# Fitting a nanobody to proteasome assembly chaperone 4

The surface this nanobody covers is mostly helical, with acidic and basic side chains set around hydrophobic ones. It belongs to proteasome assembly chaperone 4 from Saprolegniaceae.

Target sequence: MADQVTTMMDGLHVAQDPAAADGARIINFSSKFVDQAFNVQLWLLEHACFVWIGLTSDAAALGSLSTAIKTPYDPFPLAASLLGGPGDEAEAQIAQRLVLKTKKQVFVSCNLPDDPELAAFVERAILARLRDEAFV

Starting nanobody: QVQLVESGGGLVQAGGSLRLSCAASGFTFNTEFMYWYRQAPGKEREWVAAISPYGRLREYADSVKGRFTISRDNAKNTVYLQMNSLKPEDTAVYYCYVWGYDDYWGQGTQVTVSA

Numbering runs sequentially along each chain, with no antibody scheme. All structures and outcomes here come from computational predictions of the interface, and none is measured. Each variant is compared with the template, meaning the best design so far.

## The CDR1 and CDR2 side

S52K replaces a CDR2 serine that hydrogen bonds to target E117. Set against the template, its predicted binding is far inferior. No reliable pose emerges. Lysine might seem a natural partner for glutamate, but it is probably too long for this spot.

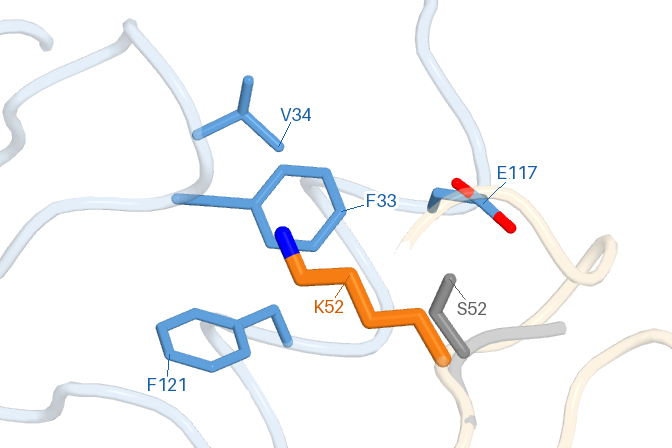
S52K laid onto the earlier pose near target F33, V34, E117 and F121, with the old side chain gray, the new one orange and target residues blue. The close-ups each come from a single predicted structure, whose polar contacts are dashed; the description keeps to bonds found in a majority of the models.

E32D shortens a CDR1 glutamate that forms a salt bridge with target R124. It leaves the modelled hold about as it was, and the template stays. D32 makes no lasting contact, but the pose shifts and binder E59 pairs with R124 instead, which may offset the loss.

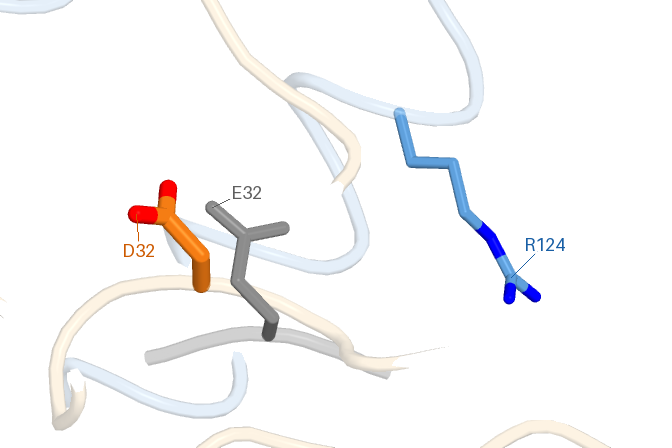
E32D beside target R124.

## CDR3 and the CDR2 loop

W99E removes a CDR3 tryptophan that lies against target R124, A128 and R131, with a backbone hydrogen bond to R124. With this swap, the template is predicted to be outperformed, so the variant takes its place. In a shifted pose, E99 rests on target K101 and L127 and forms a salt bridge with R131, while binder E59 takes over R124 from E32. An acid plausibly suits these basic surroundings better than a large ring.

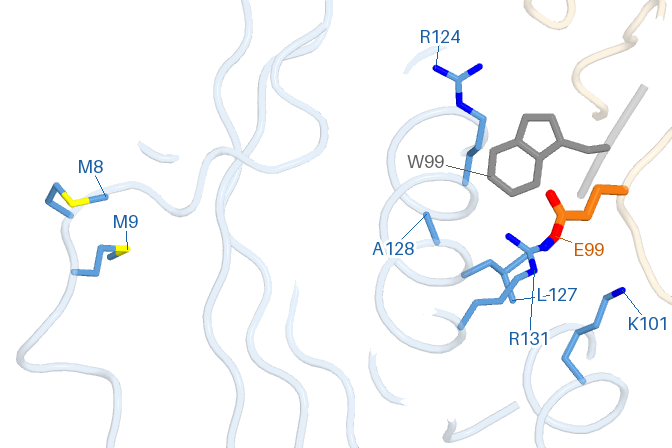
W99E among target K101, R124, L127, A128 and R131.

S52K/G100V changes the serine bonded to target E117 and a CDR3 glycine that only grazes target K101. Built into the template, the pair greatly loosens predicted binding. There is no dependable pose, as with S52K alone, so we learn little about the valine.

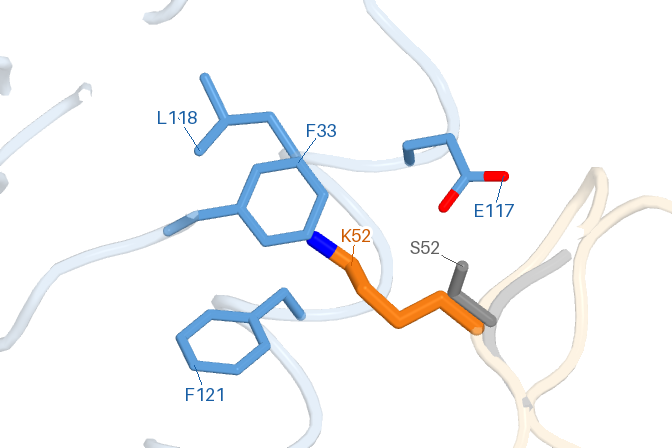
S52K laid onto the earlier pose near target F33, E117, L118 and F121.

S52N puts an amide in place of the hydroxyl that bonds to target E117. This sequence is expected to bind far more loosely. Again the pose is unresolved. Asparagine can donate hydrogen bonds too, so its result and lysine's together suggest room for only a very small side chain.

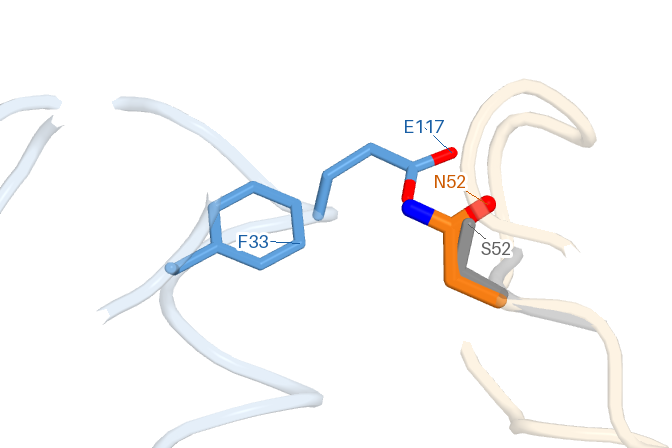
S52N laid onto the earlier pose near target F33 and E117.

P53L/Y101I changes a CDR2 proline touching target E117 and A120, and a CDR3 tyrosine now lying against target F76, R97 and L100. Its computed binding is superior, and it becomes the template. L53 also reaches target P116 and makes a backbone hydrogen bond to E117, something proline cannot do as a donor. I101 sits against target L100 and bonds through its backbone to target K101. Either swap, or both, could supply the gain.

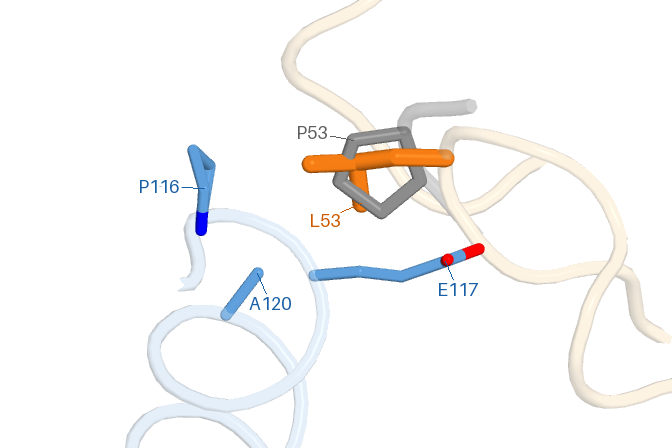
P53L against target P116, E117 and A120.

L53P/E99W restores two starting residues, removing that leucine's contacts and the salt bridges E99 now makes with target K101 and R131. It leaves the predicted hold much looser. P53 loses target P116 and the backbone bond to E117, while W99 spreads over target R124, L127, A128 and R131. The extra packing apparently cannot replace the lost interactions, though the two swaps' shares are unknown.

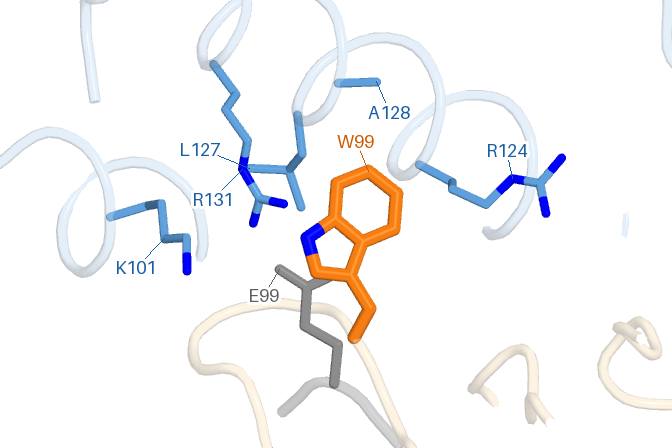
E99W among target K101, R124, L127, A128 and R131.

G100L adds a side chain to a glycine whose backbone now bonds to target K101. With it, the template is expected to be outperformed, and the leucine is carried forward. Binder L100 keeps the same bond and adds no contact, so the contacts do not explain the gain. Leucine may make the loop less floppy.

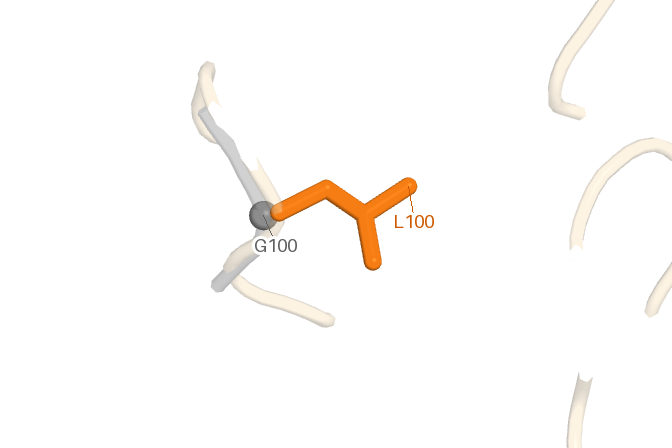
G100L, with no target residue close enough to be drawn.

Y54F removes the hydroxyl from a CDR2 tyrosine that leans on target E117 and bonds to it through the backbone. The swap roughly preserves modelled binding and is not adopted. F54 keeps both interactions, although binder L53 slips off target P116. The hydroxyl seems dispensable.

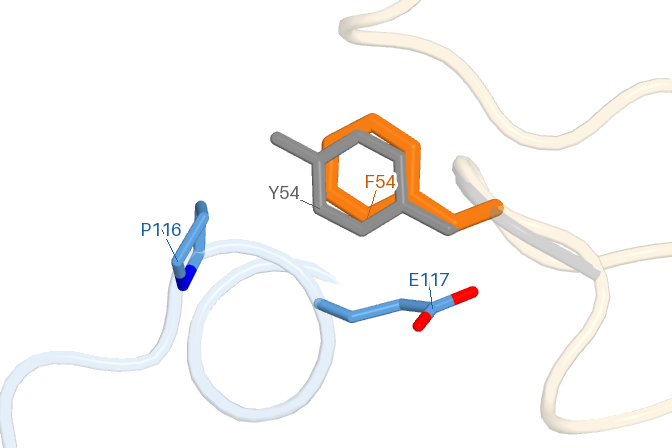
Y54F beside target P116 and E117.

E99D shortens the acid bridging target K101 and R131. This sequence is predicted to bind more loosely. D99 still forms both salt bridges, so the list of partners offers no explanation. Glutamate's extra carbon may allow better geometry.

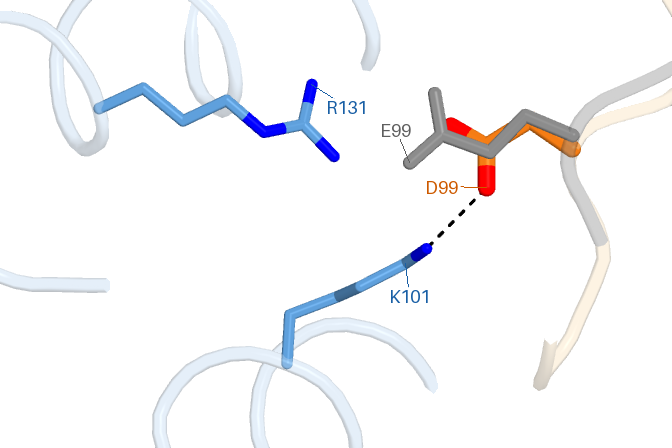
E99D with target K101 and R131.

## Around target E117, F121 and R124

G55N replaces a CDR2 glycine whose backbone hydrogen bonds to target E117. Against the template, its computed binding is far inferior. N55 only brushes E117, and binder E59 loses its bridge to target R124. The turn probably depends on glycine's small size or backbone freedom.

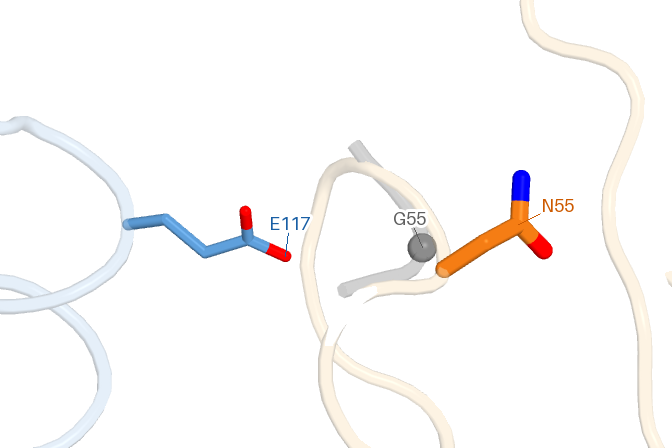
G55N beside target E117.

F33Y/S52K alters the CDR1 phenylalanine resting on target A120, F121 and R124, along with the serine at target E117. The pair leaves the predicted hold far looser. No trustworthy pose is found. Since S52K does this by itself, the tyrosine cannot be judged.

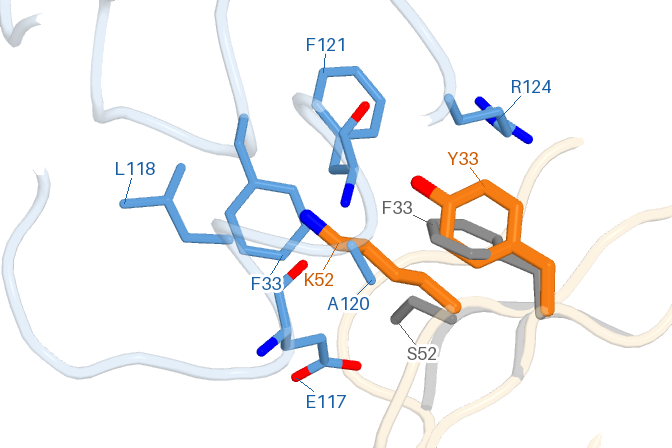
F33Y/S52K laid onto the earlier pose near target F33, E117, A120, F121 and R124.

F33N/E59Q removes that same ring and neutralizes the CDR2 acid paired with target R124. If these go in, the template is expected to remain the better binder by a wide margin. N33 scarcely reaches the ring's former partners, and Q59 only skims target F121. Binder Y35 and E99 pick up R124, apparently too little to cover the lost packing and charge pairing. Neither swap is isolated here.

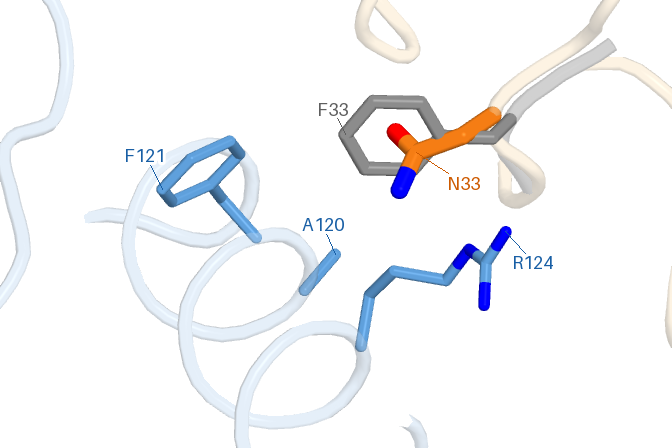
F33N near target A120, F121 and R124.

R56H replaces a CDR2 arginine that lies against target F33 and E117, forms salt bridges with D115 and E117, and bonds to E117 through its backbone. The swap sharply loosens predicted binding. In a shifted pose, H56 still hydrogen bonds to E117 but loses the salt bridges and target F33. Histidine, shorter and mostly uncharged, likely cannot serve this acidic patch.

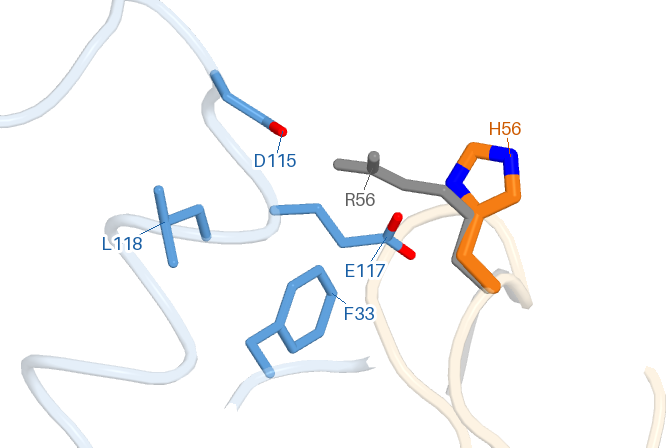
R56H near target F33, D115, E117 and L118.

L53Q puts a polar side chain where leucine covers target P116, E117 and A120. This sequence is modelled to bind much more loosely. Q53 keeps its E117 contacts and hydrogen bonds to the backbone of P116, but gives up packing on P116 and A120. Binder E99 also replaces E59 at target R124. Nonpolar coverage seems worth more here than the added bond.

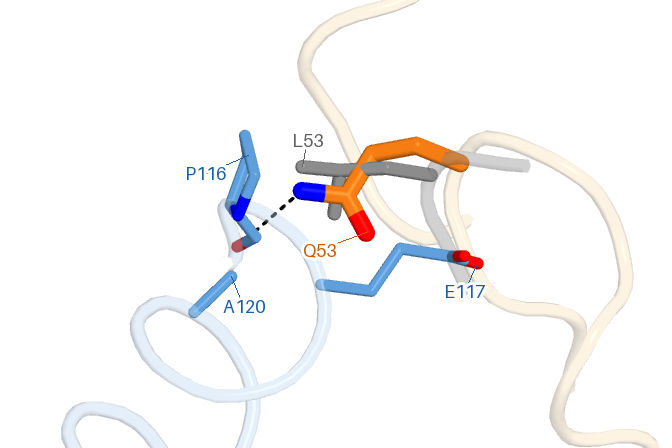
L53Q beside target P116, E117 and A120.

T31S/Y54F changes a CDR1 threonine with no stable target contact and the tyrosine leaning on target E117. Its predicted binding is essentially indistinguishable from that of the template, which stays. S31 makes no lasting contact either, and F54 keeps the tyrosine's interactions, so the missing methyl and hydroxyl appear to matter little.

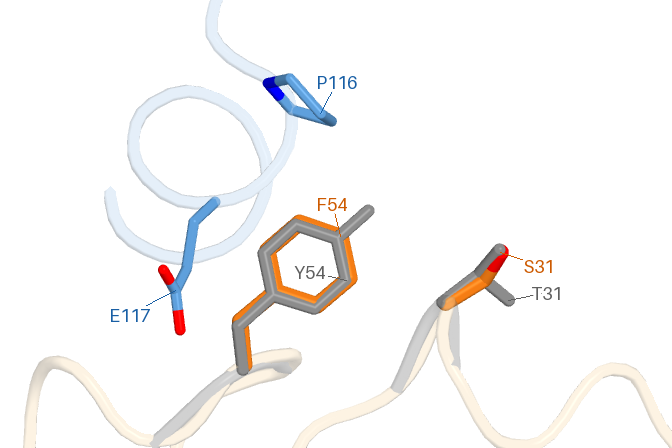
Y54F/T31S near target P116 and E117, with the old binder laid onto the new pose.

E59N replaces the acid paired with target R124 with a shorter, neutral amide. It leaves the computed hold looser. The pose shifts, N59 merely grazes target M8, and binder E99 picks up R124. That substitute apparently falls short of giving R124 an acid of its own.

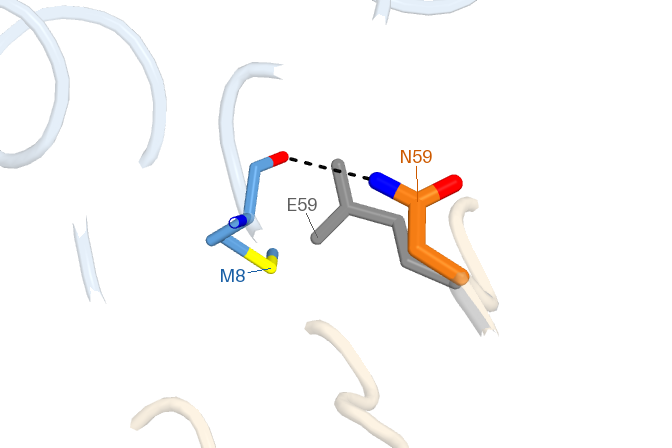
E59N near target M8, with the old binder laid onto the new pose.

## What this surface asks of a binder

The best design carries P53L/W99E/G100L/Y101I. It is predicted to bind far better than the starting nanobody, with a confidently modelled interface.

Final nanobody: QVQLVESGGGLVQAGGSLRLSCAASGFTFNTEFMYWYRQAPGKEREWVAAISLYGRLREYADSVKGRFTISRDNAKNTVYLQMNSLKPEDTAVYYCYVELIDDYWGQGTQVTVSA

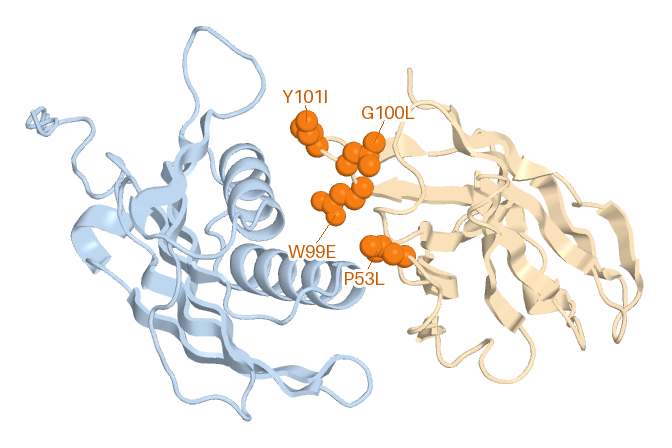
The whole final complex, with the target pale blue, the binder pale orange and the side chains that differ from the start as orange spheres.

The predictions favor a CDR2 loop fitted closely around target E117. On the binder, that means a small serine at 52, a nonpolar leucine at 53, glycine at 55 and an arginine at 56 that also reaches target D115. Position 54 accepts tyrosine or phenylalanine. Binder F33 and L57 provide hydrophobic cover for target F121, although neither is tested alone.

For the target's basic residues, the predictions favor glutamates: binder E59 for R124, and binder E99 for K101 and R131. Leucine is preferred to glycine at binder position 100, and binder I101 rests on target L100, though its own contribution is not isolated.

The swaps they disfavor are larger residues at binder positions 52 and 55, a polar amide at 53, loss of charge at 56 or 59, and a shorter acid or tryptophan at 99.